Side-chain replacements in a minibinder against a Shewanella YbaK domain protein

The site on the YbaK/aminoacyl-tRNA synthetase-associated domain-containing protein from Shewanella posed a problem of mixed chemistry. Aliphatic side chains lay among charged residues and exposed peptide groups, so a 67-residue helical minibinder could hardly cover one kind of surface without meeting the others. All structures and binding effects described here were computed, and none was measured.

Target sequence: MAIAITLSEYLLKNNVKYELVKHKHTAASLDSSTSAHIPSSHMSKPVVLVNKSGEHIMAIVSAGNRLSLPRLNDITGQEYSLVSEQKLGELFPDCDRGAIPAMGEAYQMKMLVDDSLLATEHVYIEAGDHDHLIKVPHKQYVNMLDKTPHGDISGKRIGISRSARRYQRDWRL

Starting binder sequence: SIAYLLRKGYTLKETYDVLYEEDPEYAEDTFNAFRKMGYSDNDAFKEAIRMYLVNDGMAEYVDELLQ

The predicted pose of the binder on its target:
């Protein structure tokens, strides 16, 4: 598999310095950071949303966090909802499911980046194919996002495994 | 997992209640955001669950799980 053509062309055109990290092909239900053995705090994750006017945004948060819809809406002054999976395929036709790069500018999509990703030594980006990540040093990442808005739009993930497991065992009907 | 509950035929409310027990701030904030947008209770449960699935890397299975 090759990385998404749109992403590749964007990186070349903008002289982005990055390292290509190959990892074992993952099932779409798993976080690629786990497969690549990198901290989830350094892995970027896109959440693509649409407002009532039909305008799209890519909220970019760390894989270790969850997007806060109320914070996103407060910062943007908009009311966003999730784009359908069908529409995502239309917007990112060169990407495998669940491997959309957290680089909306490559697809001419407005971005809002969570502050947590601006503090890491590197940021990893899905490359469209579940086989590769783009590893970008801090300085390069900040330079790429020079005019991109950012804010506090996420919170740390809190696991549900214990409650869900207990609920499973107790749900005898 | 949330996917397990949905596959077993748990209602949207029941599934949301599991999310609320694990992460009450996230669950409540997300549900209330959709209610503020005019979603019914049931639709807000559905969208909060969908947002959770997307956030937890299960985006490509969302349509299947939440038909």
């Amino acid at each position: 598999m090759a990385i998404a053509i749109t992403l590749s062309e964007y990186l070349l055109k903008n002289n982005v310095k990055y390292e290509l990290v190959k990892h074992k092909h993952t099932a779409a239900s798993l976080d690629s950071s786990t497969s690549a053995h990198i901290p989830s705090s350094h892995m970027s994750k896109p959440v693509v949303l649409v407002n009532k006017s039909g305008e799209h945004i890519m909220a970019i948060v760390s894989a270790g966090n969850r997007l806060s819809l109320p914070r996103l809406n407060d910062i943007t002054g908009q009311e966003y909802s999730l784009v359908s999976e069908q529409k995502l395929g239309e917007l990112f036709p060169d990407c495998d499911r669940g491997a959309i790069p957290a680089m909306g500018e490559a697809y001419q999509m407005k971005m809002l980046v969570d502050d947590s990703l601006l503090a890491t030594e590197h940021v990893y980006i899905e490359a469209g194919d579940h086989d590769h990540l783009i590893k970008v040093p801090h300085k390069q990442y900040v330079n790429m996002l020079d005019k991109t808005p950012h804010g506090d739009i996420s919170g740390k993930r809190i696991g549900i495994s214990r409650s869900a497991r207990r609920y499973q065992r107790d749900w005898r009907l | 997992s949330i996917a397990y509950l949905l596959r077993k035929g748990y209602t949207l409310k029941e599934t949301y209640d599991v999310l609320y027990e694990e992460d009450p701030e996230y669950a409540e904030d997300t549900f209330n955001a959709f209610r503020k947008m005019g979603y019914s209770d049931n639709d807000a449960f559905k969208e909060a669950i969908r947002m959770y699935l997307v956030n937890d890397g299960m985006a490509e299975y969302v349509d299947e799980l939440l038909q």

Each mutant was made from, and compared with, the best design up to that point, called the incumbent. Replacements always refer to the binder and were carried forward only where stated.

The first mutant combined E14R, A33G and D56L. E14 had no stable target contact, A33 in helix 3 rested against target L69 and P70, and D56 in helix 4 formed salt bridges with target R66 and R157. Predicted affinity was sharply down. The mutant could not be placed reliably on the target, so its contacts were unknown. Glycine may have weakened the helix and its packing, and leucine could not pair with arginine, but these effects were not separable.

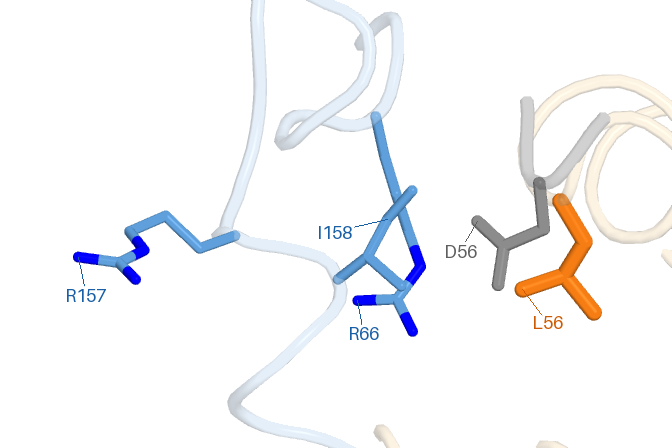
The D56L site with target R66, R157 and I158; in close-ups the old side chain is gray, the new one orange and target residues blue. Dashes in these pictures mark polar contacts in a single prediction; some don't hold up in repeat predictions, and the text doesn't count them.

Y26S, E60D and Y61L came next. Y26 lay against target R66, loop residue E60 contacted target A28, S29 and R97, and Y61 grazed target A28. The predicted effect on binding was negative. S26 made no lasting contact, D60 kept A28 and S29 but lost R97, and L61 met S29. The salt bridge from binder D23 to R66 also disappeared, so poorer engagement of that arginine was a plausible contributor.

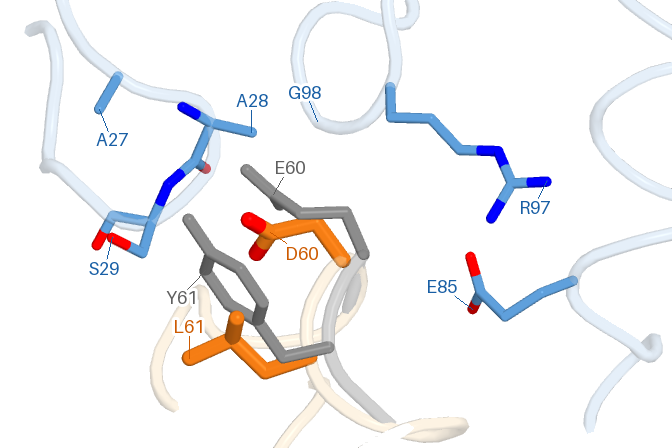
E60D and Y61L with target A28, S29, E85 and R97.

E14K alone reversed the charge of a helix 2 residue that had no regular partner on the target. The complex was predicted to form about as readily as before. K14 likewise found no partner. The pose shifted, and binder E22 and V54 left target I160 and V47, respectively, at no evident cost.

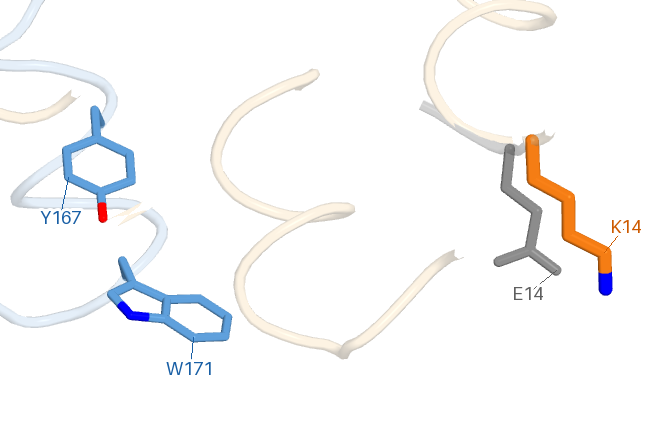
E14K with target Y167 and W171.

E14D shortened the same unengaged side chain while preserving its charge. In the model this amounted to a neutral change. D14 stayed off the target, although binder D63 gained a salt bridge to target R97 and binder E22 again left I160. Tolerance of either charge suggested that E14R had been the least important part of the first mutant.

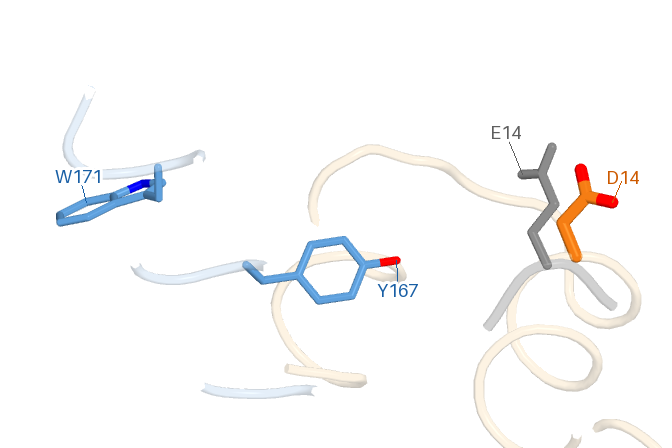
E14D with target Y167 and W171.

Another mutant carried S1Y, Y10I and D29Q. S1 only brushed target A164, Y10 had no persistent contact, and D29 in helix 3 lay on target P70. Binding dropped, according to the model. In a shifted pose, Y1 reached target Y167, binder Y4 met target D170, and Q29 kept P70 while hydrogen bonding to target S68. I10 remained unengaged, and binder E22 lost I160. These contacts did not explain the decline.

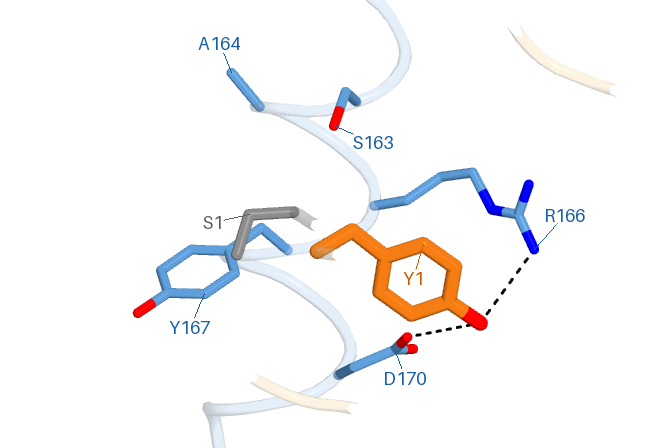
S1Y with target A164, Y167 and D170.

Y4R, E22M and D23Y were introduced together. Y4 had no stable partner, E22 touched target I160, and D23 paired with target R66 while resting on I158. Computed affinity went down. R4 hydrogen bonded to the backbone of target R172, M22 moved to target A164, and Y23 lay against I160. The new contacts probably failed to compensate for removing the carboxylate beside R66, though D23Y was not tested alone.

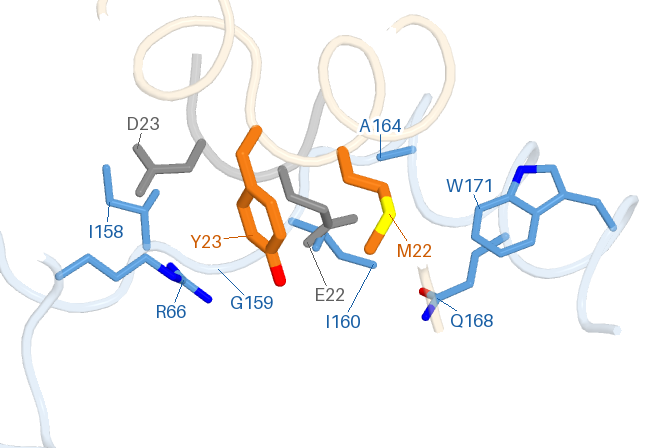
E22M and D23Y with target R66, I158, I160 and A164.

S1Y was then combined with N55W and D56Q. S1 was peripheral, whereas N55 in helix 4 lay against target R66, hydrogen bonded to the backbone of target L67, and bonded to target K45 through its own backbone. D56 paired with R66 and R157. The modelled effect was strongly negative. Y1 again met Y167, and W55 spread across target K45, V47, V61, A63, N65 and R66 but lost the L67 bond. Q56 merely skimmed target S29. The pose shifted, and binder M51 and V54 left target L69 and V47. Excess bulk at 55 and lost charge at 56 were both plausible causes.

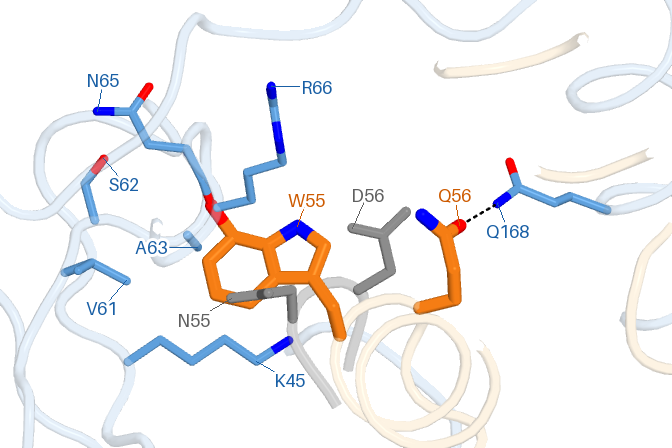
N55W and D56Q with target K45, V61, A63, N65 and R66.

A59T altered a residue in the loop after helix 4 that made only glancing contact with target E85. With this replacement the complex was expected to form more readily, and the mutant became the incumbent. T59 settled against target G98, and the backbones of binder Y61 and V62 gained hydrogen bonds to E85. Binder N55 added packing against L67, while V54 lost V47. The branched threonine may have favored a loop conformation that presented its backbone to the target carboxylate.

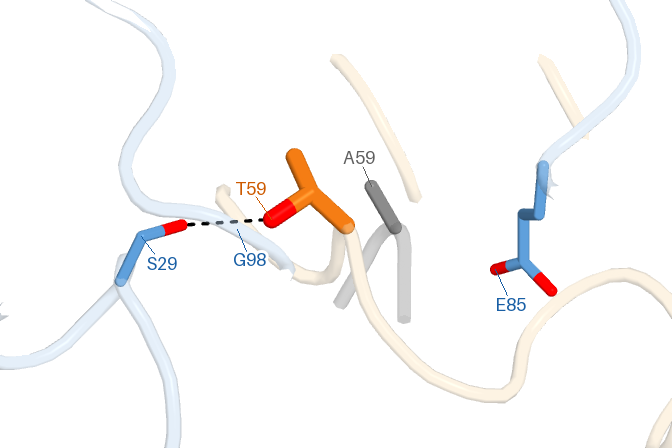
A59T with target S29, E85 and G98.

On the A59T background, S1A, Y26W and D56E changed the unengaged N terminus, the ring lying on target R66, and the acid paired with R66 and R157. The predicted result was neutral, and the incumbent stood. A1 brushed target I160 and W171, W26 kept R66 and bonded to the L67 backbone, and E56 preserved the salt bridges. Binder Y52 lost its hydrogen bond to R66. Keeping an aromatic ring at 26 and an acid at 56 apparently allowed some latitude in size.

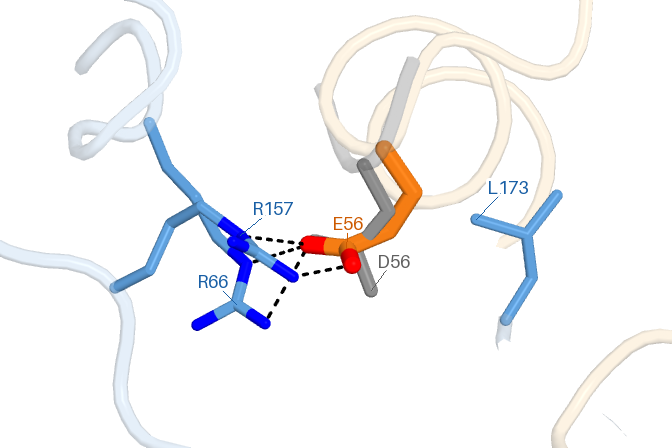
D56E with target R66, R157 and L173.

F34D replaced a helix 3 ring that rested on target L69 and S81. Modelled binding fell steeply. D34 scarcely reached either residue, and binder M37 also lost L69, although binder K36 gained contacts with target K52 and E79. This single replacement tied the loss to position 34, most likely because a short, charged side chain could not cover the leucine and was costly to strip of water beside it.

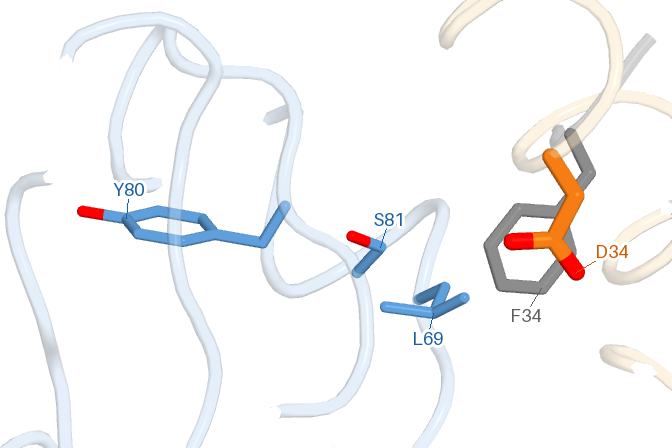
F34D with target L69, Y80 and S81.

E22A, R50L and Y61W followed. E22 touched target I160 and S163, R50 in helix 4 lay along target L82 and hydrogen bonded to the backbone of L82 and V83, and the Y61 backbone bonded to E85. Predicted affinity was down. A22 retained I160, but L50 hardly reached L82 and W61 had no lasting contact. Binder V62 and D63 also lost their backbone bonds to E85. Leucine has no side-chain donor, and the loss of hydrogen bonding along this target loop was the likely cost.

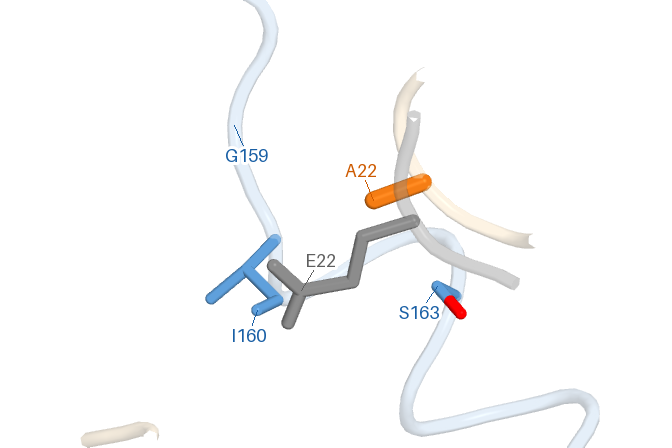
E22A with target G159, I160 and S163.

The next mutant contained M37N, R50S and D56Y. M37 in helix 3 covered target L69, E79 and Y80, R50 held the backbone of L82 and V83, and D56 paired with R66 and R157. The computed effect on binding was strongly negative. N37 kept E79 and bonded to target K52, S50 only grazed L82, and Y56 lay on R157 and bonded to the I158 backbone. Binder E25 acquired a salt bridge to R66 as Y52 left it. Removing polar anchors at both 50 and 56 could account for the result, leaving the role of M37N uncertain.

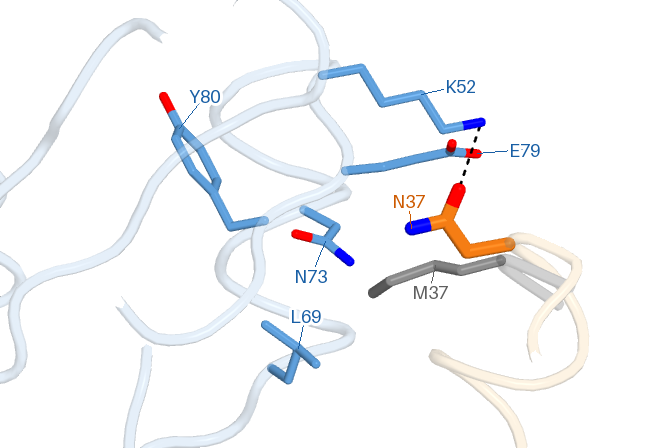
M37N with target K52, L69, E79 and Y80.

L12F, E22I and N55Q were made together. L12 had no stable target contact, E22 touched I160 and S163, and N55 engaged target K45, R66 and L67. The complex was predicted to form more readily, and all three replacements joined A59T in the incumbent. F12 stayed off the target, I22 met target G159, and Q55 kept the asparagine's contacts while extending to target V47. Binder Y61 lost its bond to E85. The extra methylene at 55 may have improved packing without sacrificing hydrogen bonds, but its contribution was not isolated.

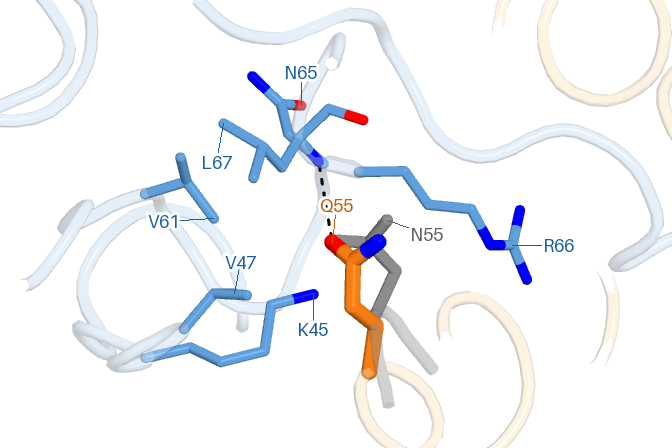
N55Q with target K45, V47, R66 and L67.

D17E, Q55P and D63E were then applied. D17 had no regular partner, Q55 contacted K45, V47, R66 and L67, and D63 in helix 5 hydrogen bonded with target E85 despite their like charges. The prediction was a setback. E17 remained unengaged, P55 kept only V47, and E63 stayed near E85 without the hydrogen bonds. In the shifted pose, binder D56 gained a salt bridge to K45, while D23 lost its bridge to R66 and V62 its bond to E85. Proline, which cannot donate a hydrogen bond and tends to distort helices, probably contributed.

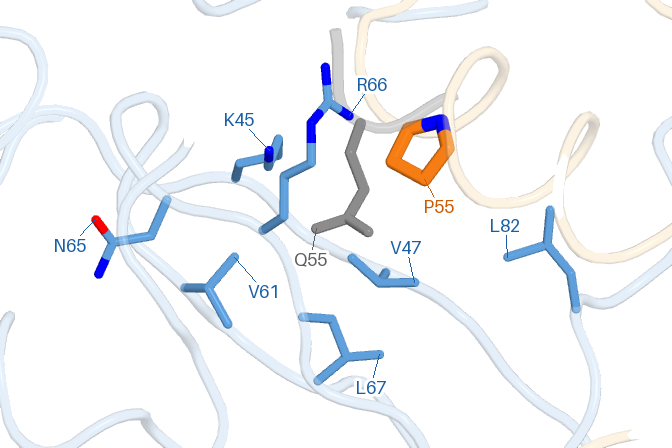
Q55P with target K45, V47, R66 and L67.

M37Q, Q55E and M58E changed the methionine on target L69, E79 and Y80, the glutamine beside target K45, and a loop residue without a persistent contact. Binding rose in the model, and this mutant became the incumbent. Q37 kept E79 and hydrogen bonded to the Y80 backbone, although both it and binder M51 were now off L69. E55 formed a salt bridge with K45 while retaining V47, R66 and L67, and E58 had no stable partner. An acid of glutamine's length plausibly suited this basic patch, though the credit could have been shared.

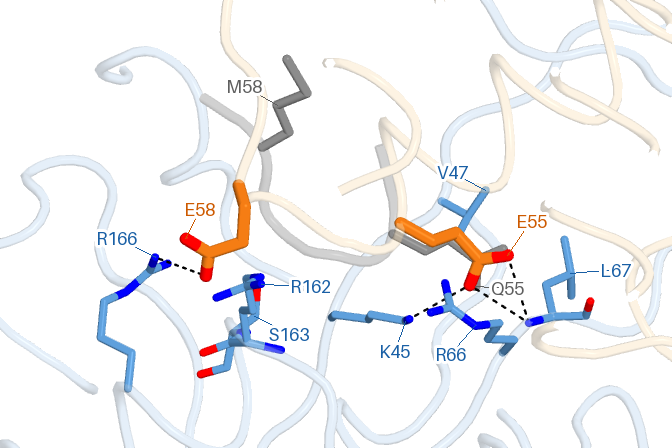
Q55E and M58E with target K45, V47, R66, L67 and R162.

Y26R, Y52F and G57Y altered the tyrosines lying against target R66 and a loop glycine with no lasting contact. Predicted affinity was far lower. R26 bonded to the L67 backbone but put a positive charge beside R66, F52 stayed on R66, and Y57 met target A28. The pose shifted, with R66 losing its salt bridge to binder D23 and gaining one to E55. Repulsion between the arginines was a reasonable explanation, as was the loss of glycine's flexibility just after helix 4.

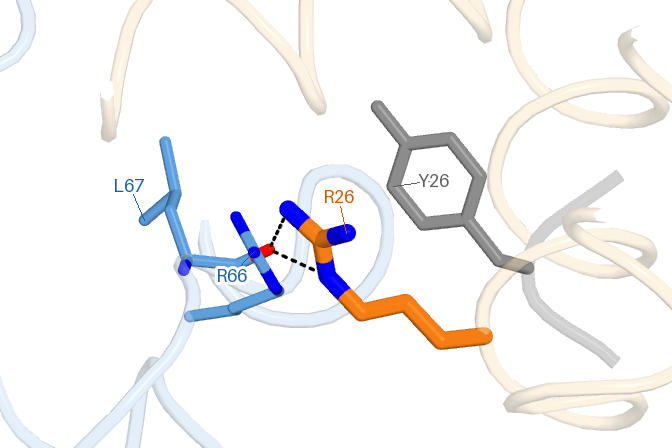
Y26R with target R66 and L67.

V62G removed the side chain of a helix 5 residue whose backbone hydrogen bonded to target E85. The predicted effect was negative. G62 only brushed E85, binder D63 lost its own backbone bond to that residue, Y61 left target R97, and the salt bridge from D23 to R66 disappeared. Because glycine retains a backbone amide, valine had probably served to hold this segment in position.

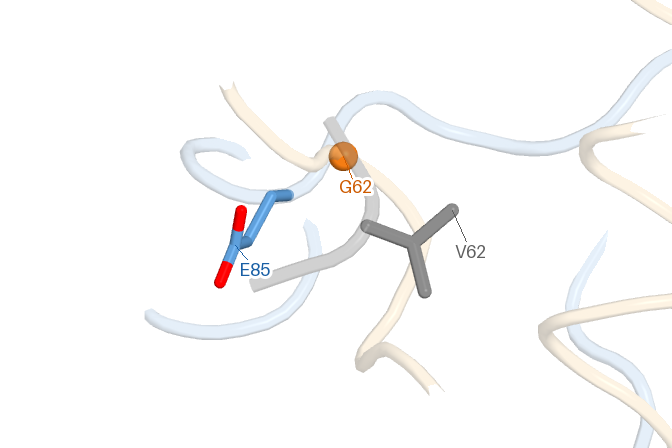
V62G with target E85, the old binder laid onto the new pose.

The best design overall was the incumbent established by M37Q, Q55E and M58E. It differed from the start by L12F, E22I, M37Q, N55E, M58E and A59T, and its predicted binding was far better, with a confidently modelled interface.

Final binder sequence: SIAYLLRKGYTFKETYDVLYEIDPEYAEDTFNAFRKQGYSDNDAFKEAIRMYLVEDGETEYVDELLQ

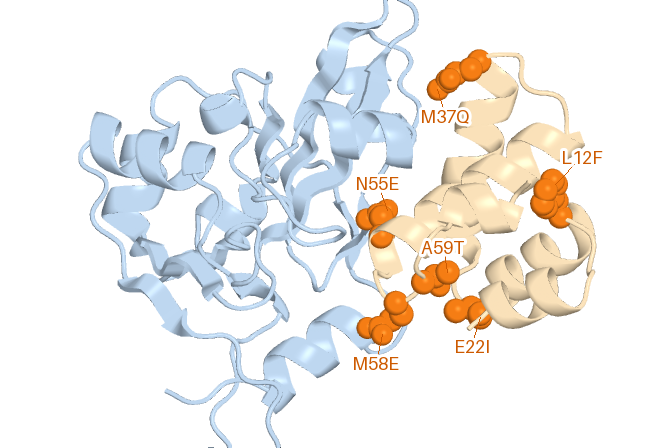
The whole final complex, with the target pale blue, the binder pale orange and side chains that differ from the start as orange spheres.

Taken together, the predictions favored acids and aromatic rings around target K45 and R66. Binder D23 and D56 paired with R66, Y26 and Y52 lay against it, and E55 paired with K45 while reaching V47 and the L67 backbone. Aspartate or glutamate appeared acceptable at 56, tyrosine or tryptophan at 26, and glutamine or glutamate at 55, although this evidence came from combined replacements. Target L69 and L82 were covered by nonpolar binder residues A33, F34, M51 and V54, with F34 the most directly supported. Nearby, binder R50 and Q37 offered long hydrogen-bonding side chains to the target backbone, while threonine at 59 and valine at 62 seemed to position the binder backbone against target E85. Binder position 14 accepted either charge.

The predictions disfavored aspartate at 34 and glycine at 62, each tested alone. They also disfavored combinations that removed the acid at 23 or 56, removed the arginine at 50, or placed glycine at 33, serine or arginine at 26, or tryptophan or proline at 55. The favored binder kept its nonpolar cover over the target's leucines, met the basic residues with carboxylates, and preserved the backbone hydrogen bonds around them.